# An antibody Fv at the surface of ThiS

The target is the sulfur carrier protein ThiS from Vibrionaceae: MSTIALMVNDKAMDVPPGISLHALLEQLAMPLQATAVAVNEEIVSRPSWETTVLSDGDRIALFQAIAGG

The starting binder is an antibody Fv: VH: EVQLQQSGPELVQPGASVKISCKTSGYTFNNYAMHWVKQSHGKSLEWIGGINPLLGITSYKQSFKDKATLTVDKSSSTAYMELNSLTSEDSAVYYCATLRGAYWGQGTLVTVSA VL: DILLTQSPAILSVSPGERVSFSCRASQSVSSILHWFQQRINGSPRLLIEYASNLLSGIPSRFSGSGSGTDFTLTINSVESEDIADYYCQQSGYDPLTFGSGTKLEIK

A model of the two together, with the target as the first chain:
Amino acid sequence: MSTIALMVNDKAMDVPPGISLHALLEQLAMPLQATAVAVNEEIVSRPSWETTVLSDGDRIALFQAIAGG
Amino acid sequence: EVQLQQSGPELVQPGASVKISCKTSGYTFNNYAMHWVKQSHGKSLEWIGGINPLLGITSYKQSFKDKATLTVDKSSSTAYMELNSLTSEDSAVYYCATLRGAYWGQGTLVTVSA
Amino acid sequence: DILLTQSPAILSVSPGERVSFSCRASQSVSSILHWFQQRINGSPRLLIEYASNLLSGIPSRFSGSGSGTDFTLTINSVESEDIADYYCQQSGYDPLTFGSGTKLEIK
Repeated sequence: MSTIALMVNDKAMDVPPGISLHALLEQLAMPLQATAVAVNEEIVSRPSWETTVLSDGDRIALFQAIAGG
Repeated sequence: EVQLQQSGPELVQPGASVKISCKTSGYTFNNYAMHWVKQSHGKSLEWIGGINPLLGITSYKQSFKDKATLTVDKSSSTAYMELNSLTSEDSAVYYCATLRGAYWGQGTLVTVSA
Repeated sequence: DILLTQSPAILSVSPGERVSFSCRASQSVSSILHWFQQRINGSPRLLIEYASNLLSGIPSRFSGSGSGTDFTLTINSVESEDIADYYCQQSGYDPLTFGSGTKLEIK
């Protein structure tokens, strides 16, 4: 039962190897339509969440996407 | 082994509130959000919302935003859902679930009497 | 909200037969669709995540396929313990939604 370690908003958490960014957001019950995501300081757009596979040591920033109109 | 133990059945009157507990063991509580799901008699499952203990963030289905309140107690690894202003339409079995749906509590029957 | 339509409502098959459950989404959910089993008086049990990934401990007679809007759960040789309701569930869009279910009967 191996895990990899992530930093999510500067908090450590262990997750299964091979987890996608979308699966991480589900694991945290993030509001999918209102969440913006960066991995290692690069924004990842919603169409890429399912195909973005996370690696040990990745830094994930989650924040509210406030629509300007 | 992962276990989710829910509080027992509730029989309540209209207008009352109930608070359902979901006590967990066998996994790192902060690593996984807790989801809550409603199942009315003879009907499908309906997602209510989720709460992640790591970040303290909650999300709700819009129709439950004024009905349900999700909280956690990290020290006891327990999640809670409070349902307010109960009506007969709230009579259902309520489940907690975690590890992205891999583990579910046994369900809590809430019956709102006429 | 994403509507998941499951058909038929009831499947009635003999032991050892192959059976397939259909789930259609009102818009594409990519591969972000999951399958649950619920036996009478039981809690839902996750069988398959992300359309085709079988969970540990689930018998290999279960499989899933599909992407976009059309998804299939298959049991390649039905056993009596498979009597249950089967639900699909999507998590590609908020709110998370479940299908109406298909009841499996063994005749």

The site centers on a target helix bearing H22, A23, E26, Q27 and L28, and on the loop from A29 to Q33. The strand from K11 to D14 lies on one side, and R46 and E50 on the other. Binder residues carry H: or L: for the heavy or light chain and are numbered sequentially along each; target residues have no prefix.

All structures here are modelled, and every effect on binding is a computed judgment of the predicted interface, not a measurement. Each variant is built on and compared with the incumbent, the best design so far.

## The helical face

L:S91T adds a methyl group to a CDR-L3 serine that lies against E26, hydrogen-bonds to it, and bonds to H22 through its backbone. The mutation is predicted to be neutral and is not kept. Threonine retains the hydroxyl and repeats the same contacts.

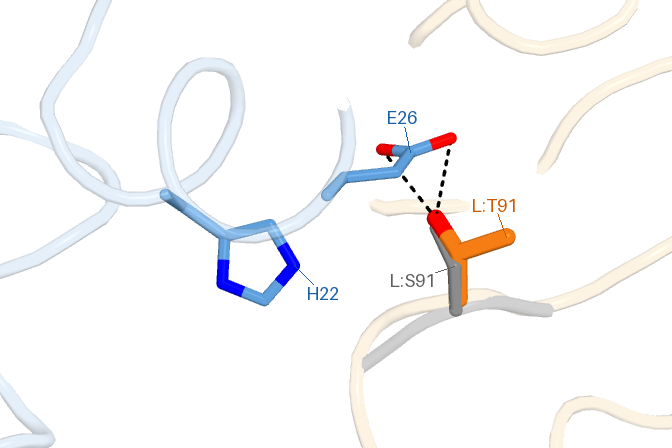
L:S91T beside H22 and E26, with the old side chain gray, the new one orange and target residues blue. Dashes in these pictures mark polar contacts in a single prediction; only those that persist from model to model count as bonds in the text.

L:Y93W enlarges the aromatic ring that rests on R46. The variant ranks about level with the starting design, which stays. Tryptophan also rests on R46, and its extra surface finds no new partner.

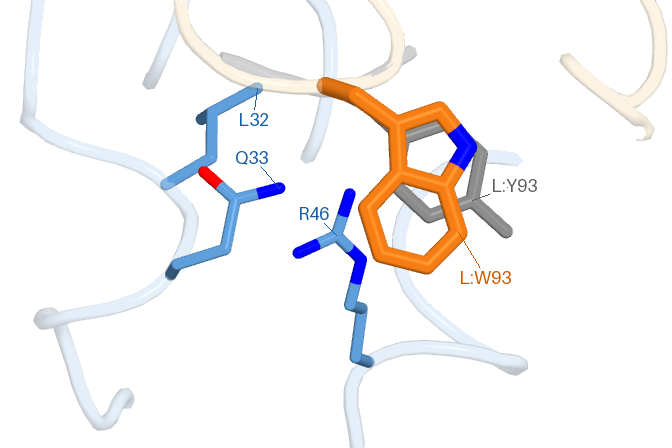
L:Y93W with target residues L32, Q33 and R46.

H:Y32H/H:S59A changes a CDR-H1 tyrosine lying on Q27 and a CDR-H2 serine bonded to the backbone of A29. Predicted binding is essentially unchanged, and the pair is set aside. Histidine keeps the Q27 contact, while alanine only grazes A29. The lost hydrogen bond may be dispensable, unless the mutations offset each other.

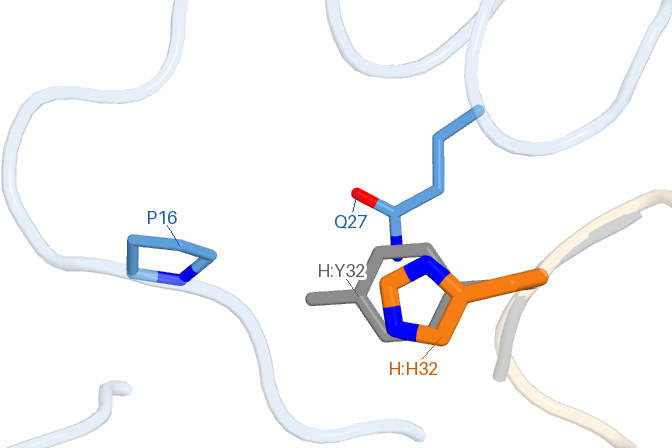
H:Y32H with target residues P16 and Q27.

L:Y50R replaces a CDR-L2 tyrosine that hydrogen-bonds to E26. This variant is predicted to bind more tightly and becomes the incumbent. Arginine forms salt bridges with E26 and E50 and lies against A23 and E50, while L:S30 gives up its bond to E50. A long, positive side chain probably suits the space between these carboxylates better than a neutral phenol.

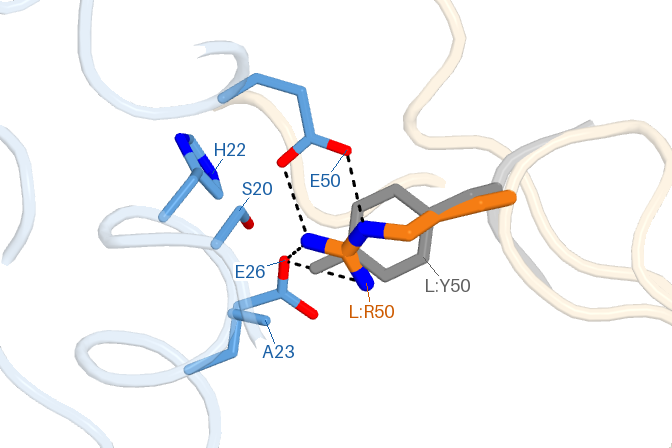
L:Y50R among S20, H22, A23, E26 and E50.

## The strand, the loop and the acidic patch

H:N31K alters a CDR-H1 asparagine that touches M13, bonds to the D14 backbone, and uses its own backbone to bond to Q27. The change is predicted to impair binding and is dropped. Lysine keeps those hydrogen bonds but shifts its packing from M13 to D14. No salt bridge appears, so there seems to be little compensation for leaving M13.

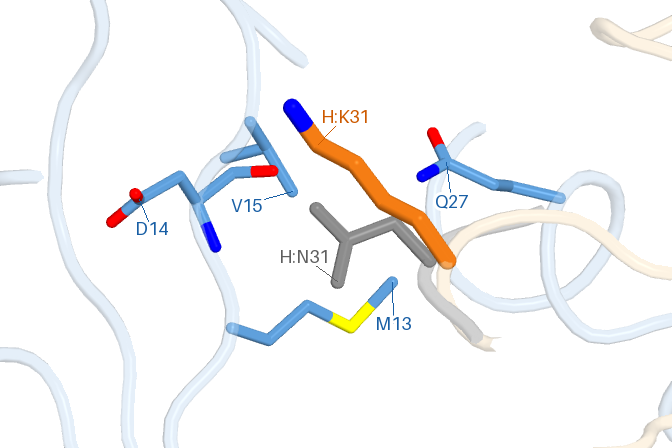
H:N31K beside M13, D14, V15 and Q27.

H:L55I/L:D94F changes both chains. The CDR-H2 leucine lightly brushes V8, N9, K11, M30 and L62; the CDR-L3 aspartate sits against P31 and L32 and bonds to the L32 backbone. The variant ranks far lower and is discarded. The model cannot place it reliably on the target. Phenylalanine cannot make aspartate's side-chain hydrogen bonds, and isoleucine branches closer to the backbone than leucine, but either or both could be responsible.

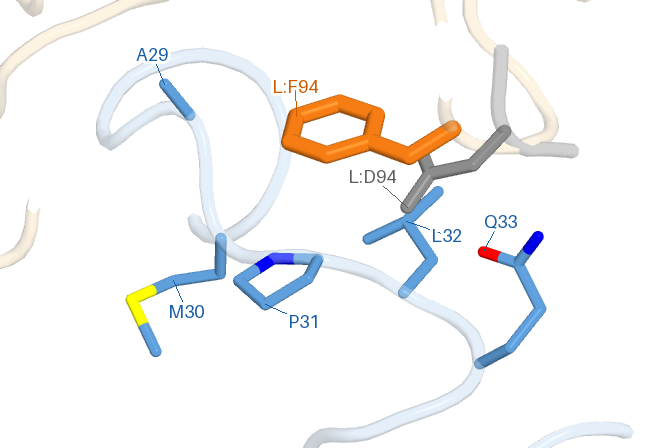
L:D94F with the target loop A29, M30, P31, L32 and Q33.

L:R50L puts a hydrophobic residue in place of the arginine bridging E26 and E50. It is predicted to weaken binding, so arginine stays. Leucine makes no lasting contact with the target, and L:S30 regains its bond to E50. Together with the tyrosine comparison, this suggests that charge and reach matter here.

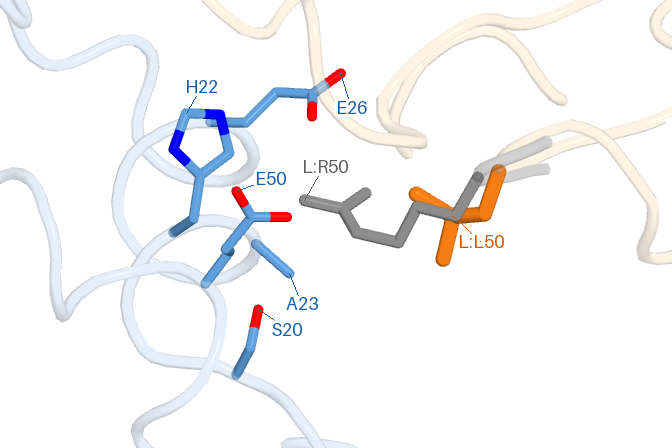
L:R50L among S20, H22, A23, E26 and E50.

H:N31H returns to the asparagine that contacts M13, the D14 backbone and Q27. Histidine is predicted to be beneficial and is carried forward. It preserves the hydrogen bonds and lies against both M13 and D14. Its flat, polar ring apparently provides packing surface across the strand without sacrificing the bond to its backbone.

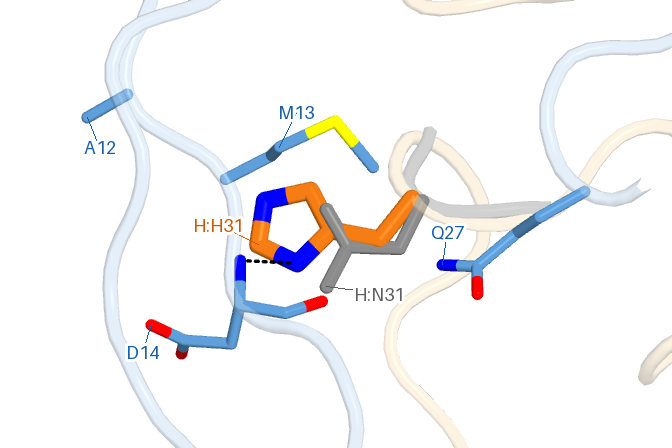
H:N31H beside A12, M13, D14 and Q27.

## The heavy chain around Q27 and L28

H:L55N introduces an amide at the leucine that skims V8, N9, K11, M30 and L62. The effect is predicted to be strongly deleterious, and leucine is retained. No dependable bound structure emerges. Such light contacts hardly explain so large a loss, though leucine may shelter the nonpolar patch or support the shape of CDR-H2.

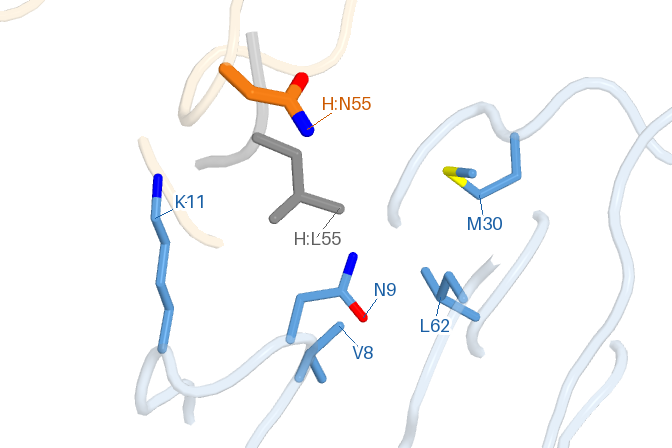
H:L55N, overlaid on the earlier design's pose, with V8, N9, K11, M30 and L62.

H:A33V enlarges a CDR-H1 alanine that fits against L28 and A29 and shares a backbone-to-backbone hydrogen bond with Q27. This variant ranks far below the incumbent and is not kept. Its position on the target becomes uncertain. With the backbones so close, there is probably no room for valine's branches.

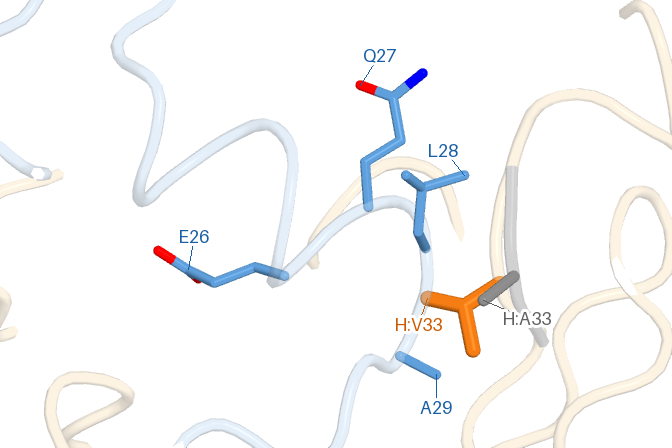
H:A33V with E26, Q27, L28 and A29.

H:Y32F/H:R100E removes the hydroxyl from the tyrosine on Q27 and reverses the charge of a CDR-H3 arginine, which lies along A23, E26 and Q27 and hydrogen-bonds to Q27. The pair is predicted to bind more weakly and is dropped. Phenylalanine still touches Q27; glutamate leaves A23 and bonds to the Q27 backbone. H:L54 gains contact with L28, but L:R50 no longer packs against E50, and L:S91 loses its bond to H22. Repulsion from E26 is a plausible cause, although neither mutation is tested alone.

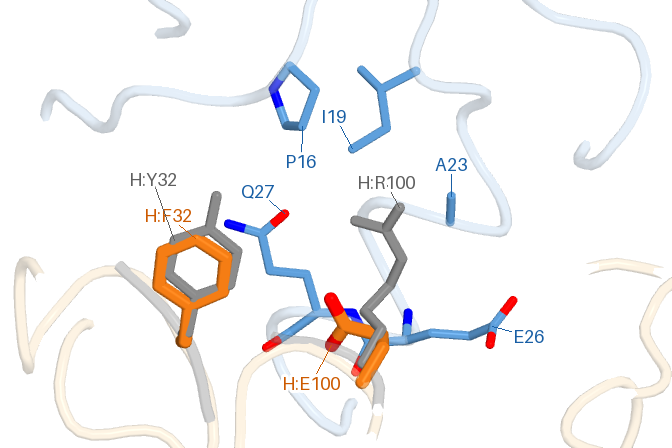
H:Y32F/H:R100E with P16, I19, A23, E26 and Q27.

H:H31M substitutes a flexible, nonpolar chain for the histidine that covers M13 and D14 and bonds to the D14 backbone. The variant ranks lower, and histidine remains. Methionine keeps M13 and the backbone bond to Q27 but loses D14, while L:D94 loses a backbone bond to Q33. Lysine gives up M13 and methionine gives up D14, suggesting that this position needs to engage both.

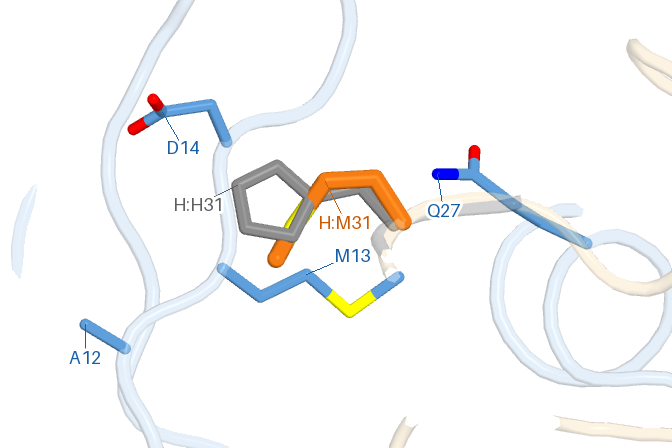
H:H31M beside A12, M13, D14 and Q27.

## The loops flanking the helix

L:G92Y adds a large ring to a CDR-L3 glycine whose backbone bonds to R46. It is predicted to impair binding, so glycine stays. The R46 bond survives, and bonds form from L:S30 to E50 and from L:D94 to the Q33 backbone. However, L:R50 loses its E26 salt bridge and its packing against A23 and E50. The added bulk seems to displace a more valuable set of interactions nearby.

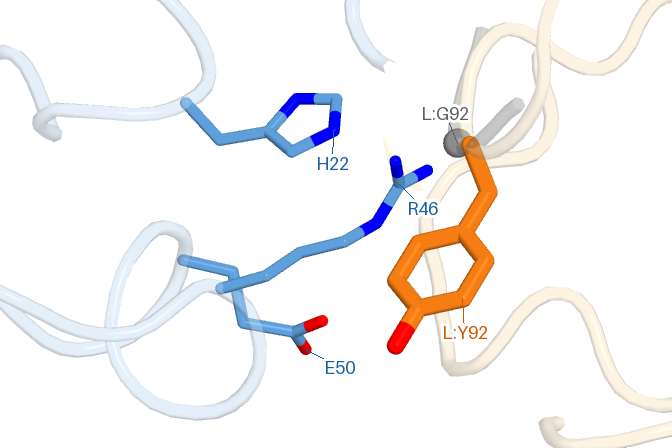
L:G92Y with H22, R46 and E50.

H:N52F replaces a CDR-H2 asparagine that touches L28 and bonds to its backbone. The variant is predicted to bind much more weakly and is discarded. Phenylalanine meets M13 and L28, and H:L55 settles against K11, but the L28 hydrogen bond disappears, as do backbone bonds from H:L54 to K11 and L:D94 to Q33. Extra hydrophobic contact probably cannot make up for leaving the L28 backbone without its polar partner.

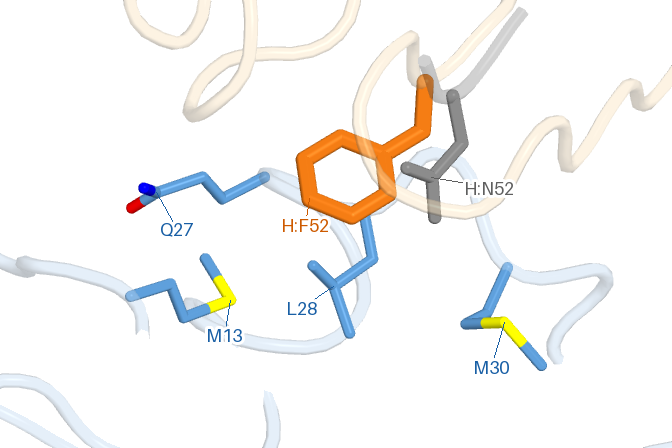
H:N52F among M13, Q27, L28 and M30.

H:L55Q tries a longer amide at the leucine bordering V8, N9, K11, M30 and L62. It ranks far lower, leaving the incumbent in place. As with asparagine, the model finds no trustworthy binding arrangement. Both results point to a need for leucine's nonpolar character or shape, which its sparse contacts do not reveal.

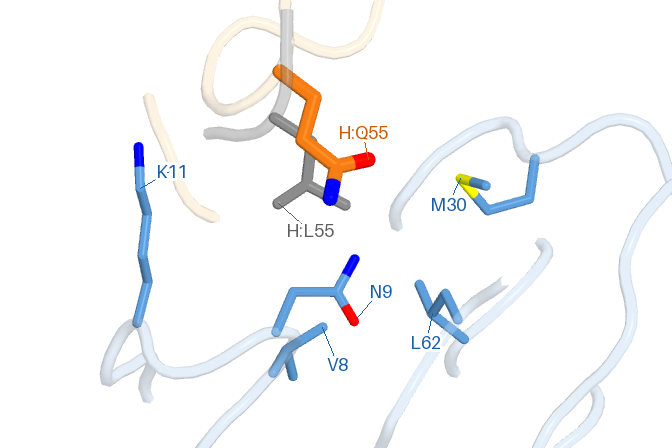
H:L55Q with V8, N9, K11, M30 and L62.

H:Y32S/L:S91T shrinks the tyrosine on Q27 and again adds a methyl to the serine that bonds to H22 and E26. Together they are predicted to strengthen binding, and both enter the incumbent. The new residues keep the same partners, so the contacts do not explain the gain. L:S91T alone is neutral in the starting design, which hints at a role for H:S32, but that mutation is not isolated and the background has changed.

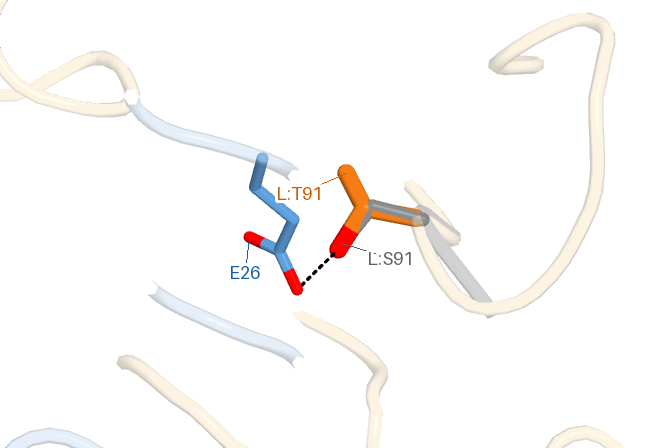
L:S91T beside E26.

L:Y93N exchanges the ring resting on R46 for a small amide. The predicted effect is neutral, and tyrosine is kept. Asparagine hydrogen-bonds to R46, and L:D94 gains a bond to the Q33 backbone. Polar contact here appears to serve about as well as aromatic packing.

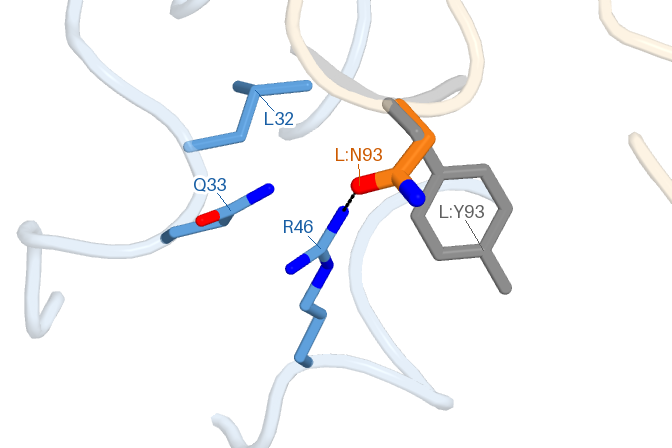
L:Y93N with L32, Q33 and R46.

## The complete interface

The best design carries H:N31H/H:Y32S/L:Y50R/L:S91T. It ranks far higher than the start, and its interface is modelled with confidence, with H:H31 also bonding to the A12 backbone.

Its sequence is: VH: EVQLQQSGPELVQPGASVKISCKTSGYTFNHSAMHWVKQSHGKSLEWIGGINPLLGITSYKQSFKDKATLTVDKSSSTAYMELNSLTSEDSAVYYCATLRGAYWGQGTLVTVSA VL: DILLTQSPAILSVSPGERVSFSCRASQSVSSILHWFQQRINGSPRLLIERASNLLSGIPSRFSGSGSGTDFTLTINSVESEDIADYYCQQTGYDPLTFGSGTKLEIK

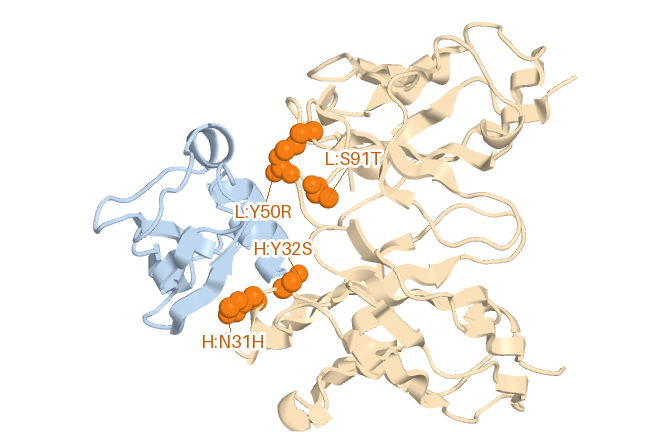
The whole final complex, with the target pale blue, the binder pale orange and side chains that differ from the start as orange spheres.

The predictions favor a long, positive side chain at L:50 to bridge E26 and E50, and a polar ring at H:31 to cover M13 and D14 while bonding to the strand's backbone. Around Q27 and L28, they favor a small alanine at H:33, a hydrogen-bonding asparagine at H:52 and leucine at H:55. Serine at H:32 and threonine at L:91 are favored as a pair. H:R100 and L:D94 are worth retaining, though the evidence for each comes from a double mutation. L:93 is permissive, accepting an aromatic ring or an amide against R46.

The predictions argue against added bulk at H:33 or L:92, amides at H:55, a hydrophobic residue at L:50, and nonpolar replacements at H:31 or H:52 that leave the target's backbone without a hydrogen-bond partner.